# Reading the interface of a minibinder for ribonuclease P protein

The target is the protein component of bacterial ribonuclease P: MDKRCSERFPRRLRILGTSDYRAIYEDGQKVASRRFVLFVRRNRLGHLRLGITVSRRIGKAVVRNRIKRLLREVFRRAQAEIPDSFDLVVNATQGCAGARYDSLHAEFLAAVQKAARLWGGA

The starting design is a 90-residue minibinder: DEAAAIMRAMLADLDDLRRAVETGDPRKIVFDGDDDDDDDDDGGGESSEARLSLYATMYRVAMPYAREYARANPDSERATRLLADYLASQ

Predicted starting complex, target first:
């Protein structure tokens, strides 16, 4: 497997700016899952973008980095299943510590699908 | 119930966000973009002030959910205290 993060998660797929995060928190739809809260805002980029936030309270750096690594992989594999152009911010909770990939993947897709319905509704 | 689930998930983070804004400590929340071997923020030249402003936004946008949760769960000391602290800080 290729170990280079930029090839699997290039900067164009990452939410990097504070102003973008603020807009997503202010205007986005919010969906709770067992292990995270998802904030979703439609964009005009023609593709998905991912942001991840992890409180230092959740654990040591190794735990926090594992959470980020899992969520990046979930996002990478889920892209083909999400036709919308969304900015997605995952606010990880304590439930992500020790979480299994397949559980996060299922929860993430379900949360995005729910958020998409909210954007489509009144 | 969705509002309860959102607030149960966010309550601990809200305490961290409030304290980070009050003490001016921008290190409470780690954002994506870090290398696995490095906890430093490498999202570019963003200042601590920009980070703290974002924390304040995150805290503010969660307050309607905290109010809804506290109303539905009047025995929750944590939610009641969080809401009281927010109102006092306005």
């Amino acid at each position: 497997m290729d170990k280079r993060c930029s090839e699997r998660f290039p900067r164009r797929l990452r939410i990097l700016g504070t102003s973008d995060y603020r807009a997503i928190y202010e205007d986005g739809q919010k969906v709770a899952s067992r292990r995270f809260v998802l904030f979703v805002r439609r964009n005009r980029l023609g593709h998905l973008r991912l942001g991840i936030t992890v409180s230092r309270r959740i654990g040591k750096a190794v735990v926090r980095n594992r959470i980020k690594r899992l969520l990046r992989e979930v996002f990478r594999r889920a892209q083909a299943e999400i036709p919308d152009s969304f900015d997605l911010v995952v606010n990880a909770t304590q439930g992500c510590a020790g979480a299994r990939y397949d559980s996060l993947h299922a929860e993430f897709l379900a949360a995005v699908q729910k958020a998409a319905r909210l954007w489509g509704g009144a | 119930d969705e509002a309860a689930a959102i607030m149960r998930a966010m309550l601990a983070d809200l305490d961290d966000l409030r304290r980070a804004v009050e003490t001016g400590d921008p290190r409470k929340i780690v954002f994506d973009g870090d290398d696995d071997d490095d906890d430093d923020d490498d999202g570019g030249g963003e200042s601590s002030e920009a980070r703290l402003s974002l924390y304040a936004t995150m805290y503010r946008v969660a307050m309607p959910y905290a109010r809804e949760y506290a109303r539905a769960n009047p025995d929750s000391e944590r939610a009641t205290r969080l809401l009281a602290d927010y109102l006092a800080s306005q």

## The site

Binder helix 1 lies across target A32, V37 and F39 and reaches R57. A short binder strand and its flanking loops form backbone hydrogen bonds with target I52, V54 and R56. Binder helix 2 rests against the target helix carrying T18, Y21, R22, Y25 and E26.

Every structure and change in binding described here is computed, not measured. Each variant is built from and compared with the baseline, the best design up to that point.

## The loops and helix 2

What does K28→G + G33→D do to the loops flanking the binder's strand?

Prediction: Binding is essentially unchanged, and the baseline stays. Binder position 28 bonds to target R56 from backbone to backbone, which glycine can do as well as lysine. G33 has no steady contact, and its replacement only grazes target L16. Hydrogen bonds from binder D13 to target N91 and binder E46 to target T18 disappear at no evident net cost.

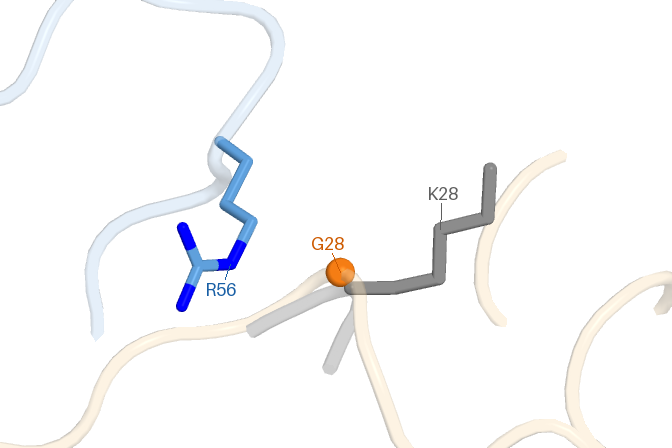
K28→G beside target R56, with the old side chain in gray, the new one in orange and target residues in blue. These views use one predicted model apiece and draw its polar contacts as dashes; some don't hold up in repeat predictions, and the text doesn't count them.

How does helix 2 respond to T57→N + V61→Q?

Prediction: A large loss. In the baseline, binder T57 rests against target R22 and E26, and binder V61 against target Y25 and E26. The variant cannot be placed reliably, so its contacts are unknown. Two polar amides may fit this surface less well than compact, branched side chains.

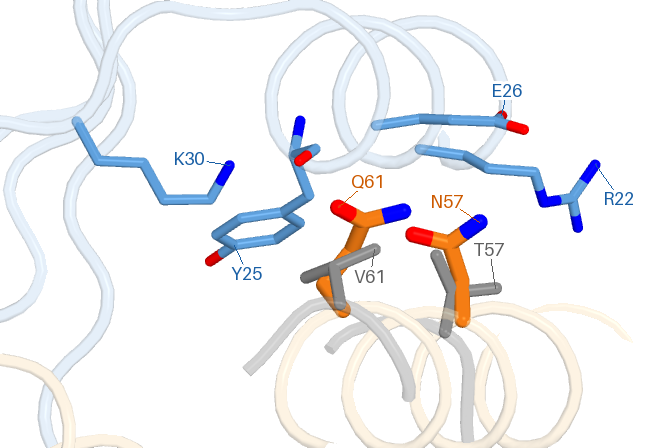
T57→N + V61→Q near target R22, Y25, E26 and K30.

What about A12→E + L54→H, one substitution in each helix?

Prediction: Binding is sharply reduced, and no dependable complex emerges. Binder A12 originally touches target R57, while L54 nestles among target T18, Y21, R22 and Y25. A polar imidazole is plausibly a poor substitute for leucine beside two tyrosines, although the glutamate could also contribute.

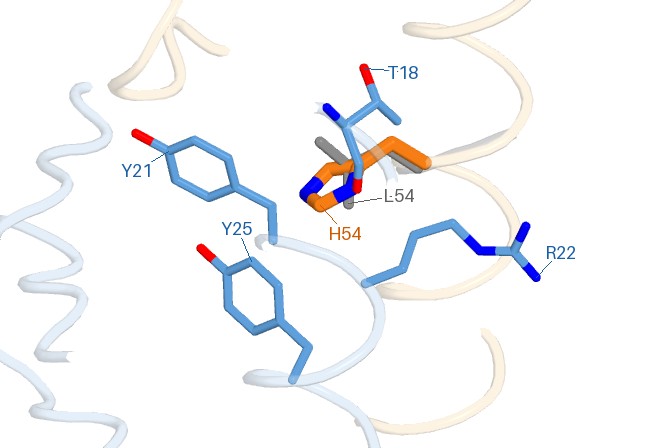
L54→H laid onto the earlier design's pose, with target T18, Y21, R22 and Y25.

## The strand, the acidic loop and the helices around them

What follows from A5→V + I6→T + D13→A + D32→N?

Prediction: The effect is strongly negative. In the baseline's helix 1, A5 skims target A32, I6 sits against it, and D13 engages target R57 and N91. Binder D32, just past the strand, bonds to the backbone of target I52 and pairs with target R72. The variant has no trustworthy placement. Removing two salt bridges is a reasonable explanation, but none of the four substitutions is isolated.

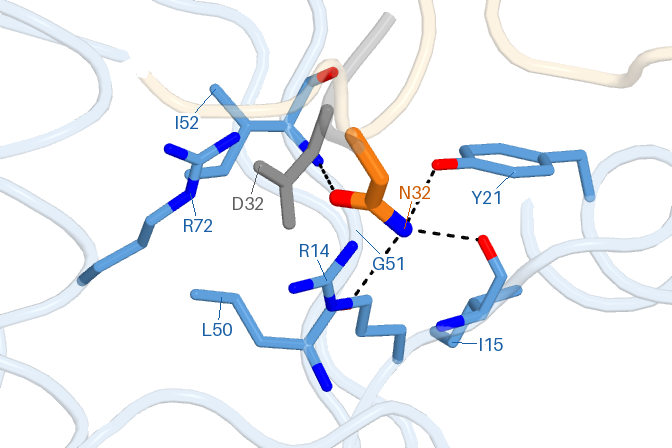
D32→N among target residues including R14, Y21, I52 and R72.

Does D39→V + A50→L make a difference?

Prediction: Binding stays about the same, and neither substitution is kept. Binder loop position 39 remains marginal, brushing target R56 either way. In helix 2, leucine settles against target T18, which alanine hardly reaches. Binder A9 also gains contact with target V37, but binder E46 loses its hydrogen bonds to target T18 and binder T57 leaves target E26. These changes may cancel out.

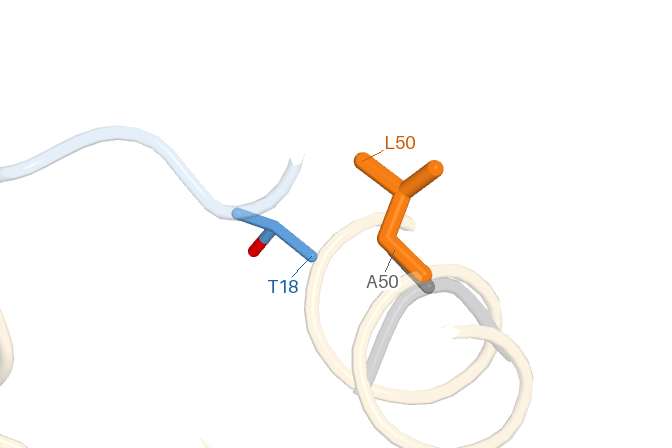
A50→L next to target T18.

How does the design fare with V30→G + S47→A?

Prediction: It is far inferior by the score, with no clear binding position. Binder V30 pairs with the backbone of target V54 and leans on target R56 and R64, whereas loop residue S47 has no steady partner. Glycine removes that side-chain packing and makes a strand more flexible, so it is the likelier cause.

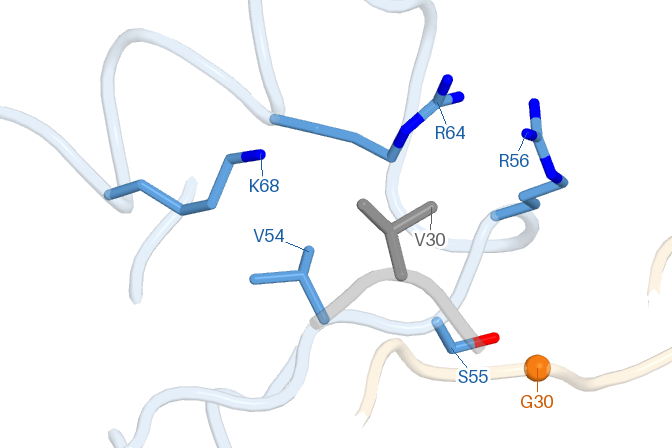
V30→G laid onto the earlier design's pose, with target V54, S55, R56, R64 and K68.

What happens with two glutamines, G33→Q + T57→Q?

Prediction: A large loss, leaving the bound arrangement uncertain. Binder G33 has no stable contact to lose, but T57 lies against target R22 and E26. Both variants with an amide at 57 fare badly, which suggests that threonine's shape suits this spot, though each carries another substitution.

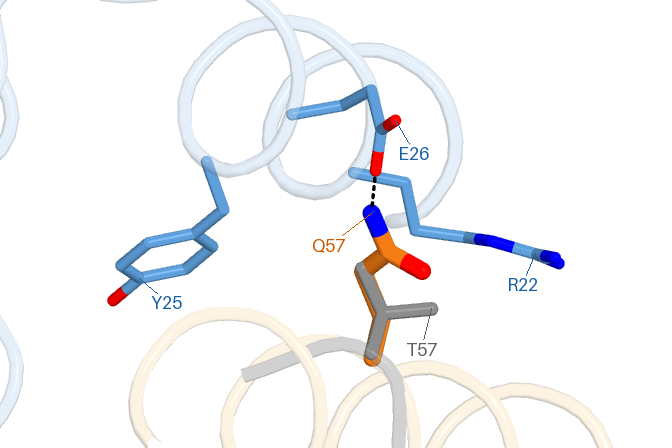
T57→Q with target R22, Y25 and E26.

What is the effect of K28→A + V30→N, in and beside the strand?

Prediction: Binding is improved, and this variant becomes the baseline. Both binder positions keep their backbone bonds, to target R56 and V54 respectively. N30 trades valine's packing against target R56 and R64 for a hydrogen bond to target K68, which also gains a bond to the backbone of binder F31. Binder D13 loses its bond to target N91. A neutral hydrogen-bond acceptor seems to suit this basic patch, though the alanine may share the credit.

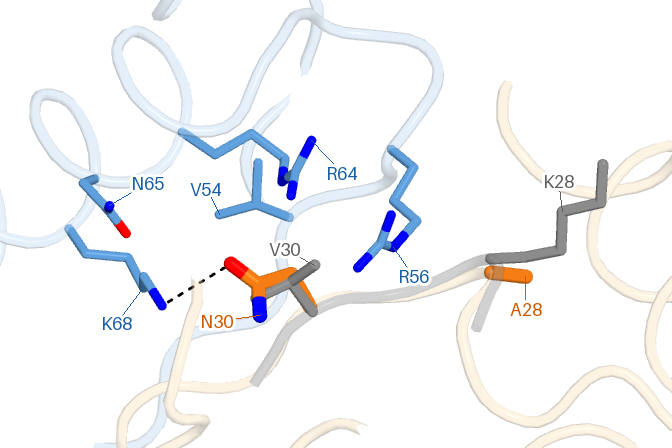
K28→A + V30→N with target V54, R56, R64, N65 and K68.

## The helical faces and the strand's side chains

Where does L54→E + R60→Q leave helix 2?

Prediction: Binding is greatly reduced. Baseline L54 contacts target T18, Y21 and R22, and R60 forms a salt bridge with target E26. No reliable complex is available for the variant, but it puts a charge in a largely hydrophobic contact and removes an ion pair. Either could be costly.

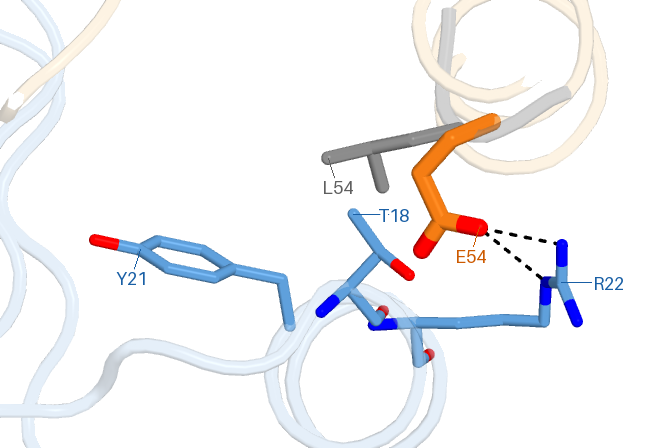
L54→E beside target T18, Y21 and R22.

How does I6→T + A28→G compare with the baseline?

Prediction: It is much inferior by the score, and its placement is unresolved. Binder I6 normally rests on target K30 and A32, while A28 bonds to the backbone of target R56. Glycine at 28 is tolerated in an earlier background, so suspicion falls on the smaller, more polar threonine, now present in two large predicted losses.

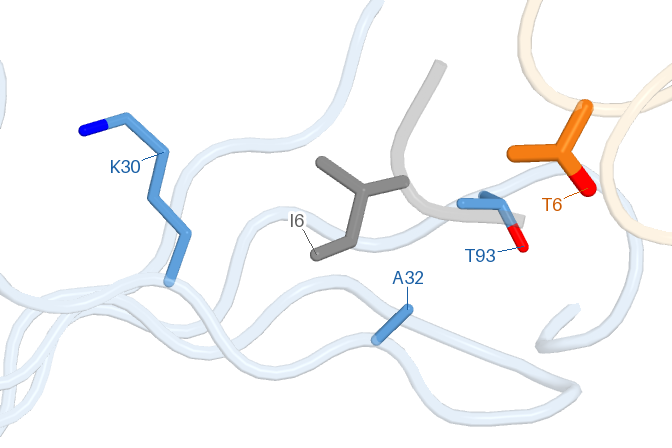
I6→T laid onto the earlier design's pose, with target K30, A32 and T93.

What does the strand make of I29→L + F31→Q?

Prediction: A large loss. Binder I29 lies against target T53 and S55, whereas leucine merely brushes target R56. Binder F31 contacts target Y21 and T53 and bonds through its backbone to target K68, while glutamine holds no steady contact. Elsewhere, binder D13 gains a bond to target S55, and binder L54 shifts from target T18 toward Y25. The strand appears to depend on one or both of its original hydrophobic side chains.

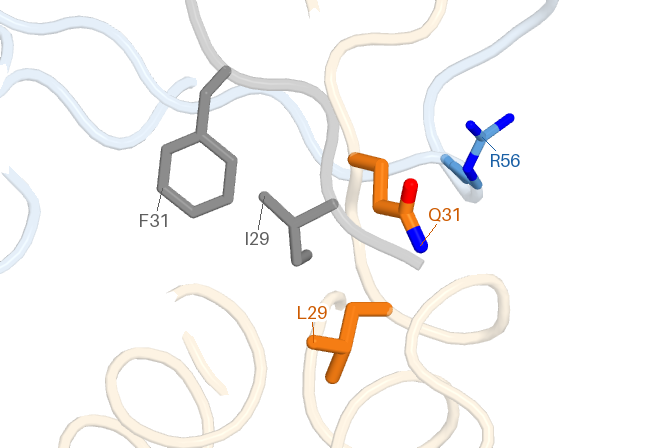
I29→L + F31→Q near target R56, with the old binder laid onto the new pose.

What comes of D15→R + Y65→H, in helices 1 and 2?

Prediction: A large gain, and both substitutions enter the baseline. Binder H65 keeps tyrosine's contact with target K30 and adds target A32. Position 15 has no steady target contact before or after. Helix 1 picks up contacts, I6 with target S33 and R34 and A9 with target T93, while binder E2, M10 and V61 lose target K114, F39 and E26 respectively. The smaller ring may let the helices settle differently, but the arginine could act indirectly, and the contacts do not clearly explain the size of the change.

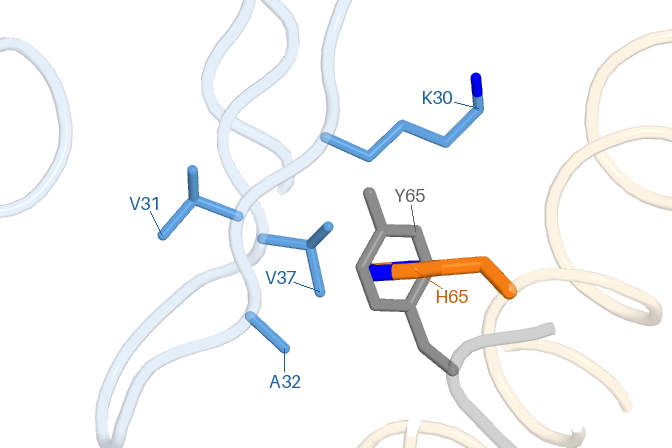
Y65→H with target K30, V31, A32 and V37, the old binder laid onto the new pose.

How do two acids in the strand, N30→D + F31→E, perform?

Prediction: The effect is strongly negative, with no credible bound arrangement. In this baseline, binder N30 pairs with target V54 and touches R64, while binder F31 sits against target Y21 and T53. Acids might seem attractive near target R64 and K68, but charge probably cannot make up for the missing aromatic ring. The aspartate's own effect is unknown.

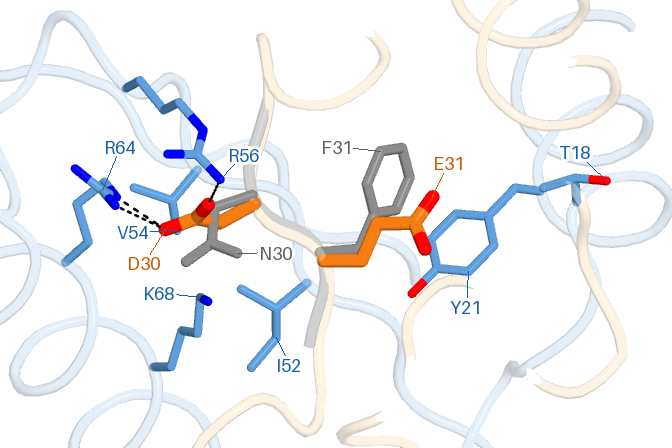
N30→D + F31→E among target residues including Y21, V54, R64 and K68.

## Helix 1 and the wider interface

What changes with E2→V + R27→Q?

Prediction: Binding is effectively unchanged, so the baseline stands. Near the tip of helix 1, valine packs against target R34, which glutamate only skims. In the binder's loop, glutamine removes a positive charge close to target R56 but also loses arginine's backbone hydrogen bond to it. Benefit and cost may balance.

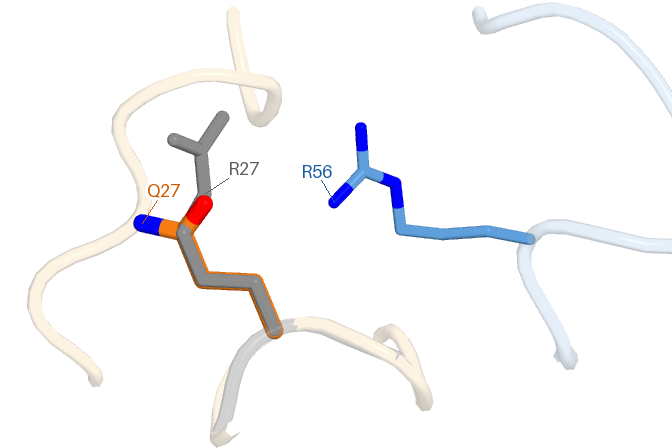
R27→Q beside target R56.

What is the result of D13→L + L54→T?

Prediction: A loss. Binder D13 now barely reaches target A92 and T93, and leucine instead packs against target V37 and N91. Binder T54 hydrogen-bonds to target R22 and retains Y25 but gives up T18 and Y21. Binder S53 and T57 also lose their bonds to target R22. The disruption along helix 2 may outweigh the added packing on helix 1.

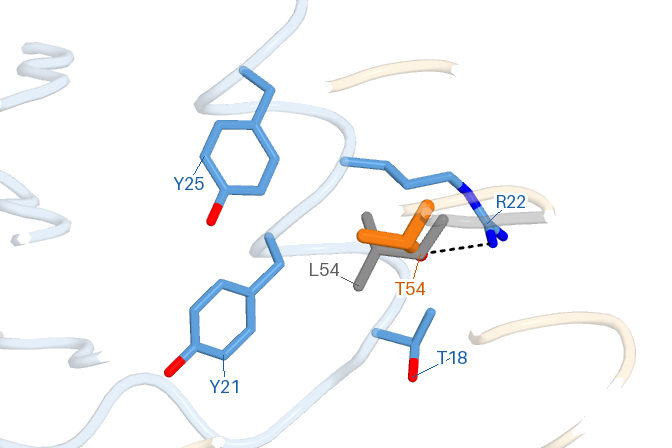
L54→T with target T18, Y21, R22 and Y25.

How does A5→E + D13→Q + A50→E + R67→I fare?

Prediction: It is superior by the score, and all four substitutions are kept. Binder E5 forms a salt bridge with target R34 where alanine has no steady contact, and binder E2 now rests against the same arginine. Binder Q13, longer than aspartate and able to donate hydrogen bonds, reaches the backbone of target N91 and A92. In helix 2, position 50 still only grazes target T18 and R22, and position 67 still lacks a steady partner. The helix 1 pair is the likelier source of the predicted gain, although neither is tested alone.

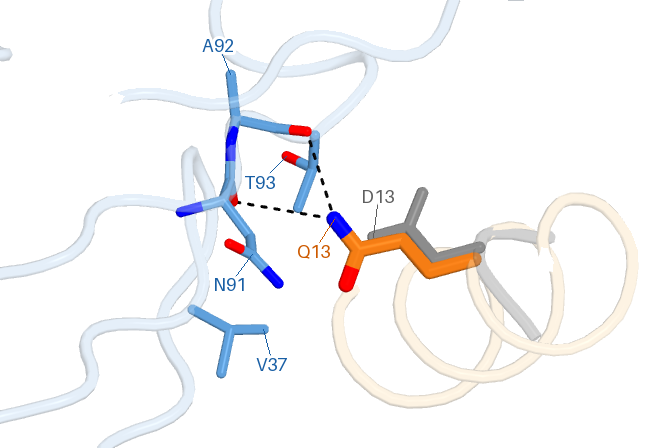
D13→Q with target V37, N91, A92 and T93.

## The whole interface

That variant is the best overall, with a large predicted gain over the start. It carries A5→E + D13→Q + D15→R + K28→A + V30→N + A50→E + Y65→H + R67→I, and its interface is modelled with confidence.

Its sequence is: DEAAEIMRAMLAQLRDLRRAVETGDPRAINFDGDDDDDDDDDGGGESSEERLSLYATMYRVAMPHAIEYARANPDSERATRLLADYLASQ

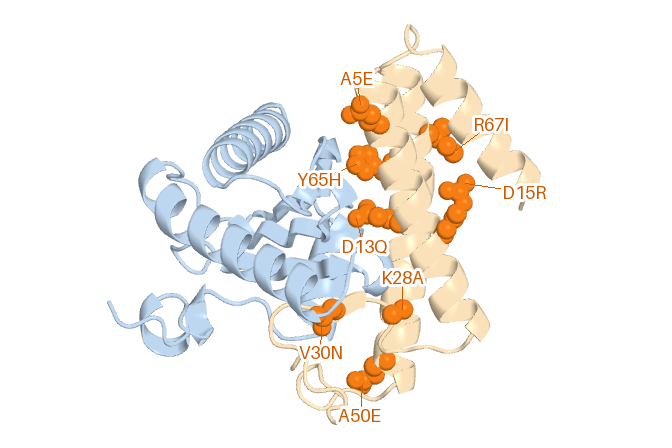
The final complex, with the target in pale blue, the binder in pale orange and side chains that differ from the start as orange spheres.

## What this target wants

Every variant combines substitutions, so preferences at single positions are inferences.

At the centre, the predictions favor a binder strand that pairs with the backbone of target I52, V54 and R56. Branched I29 and aromatic F31 cover target T53, S55 and Y21, while neutral, polar N30 hydrogen-bonds to target R64 and K68. Acids sit in the following loop, where binder D32 and D36 meet target R72 and K68.

On helix 2, they favor leucine at 54 against target Y21 and Y25, compact branched residues at 57 and 61, and arginine at 60 opposite target E26. Histidine at 65 appears to suit target K30 and A32.

On helix 1, they favor a hydrophobic I6 over target A32, an amide at 13 that reaches the target backbone, acids at 2 and 5 facing target R34, and another at 16 facing target R57.

The predictions argue against glycine at binder position 30, amides at 57, and polar or charged replacements for I6, F31 or L54. Although this target is rich in positive charge, the favored design places its acids around the hydrophobic contacts and keeps those contacts intact.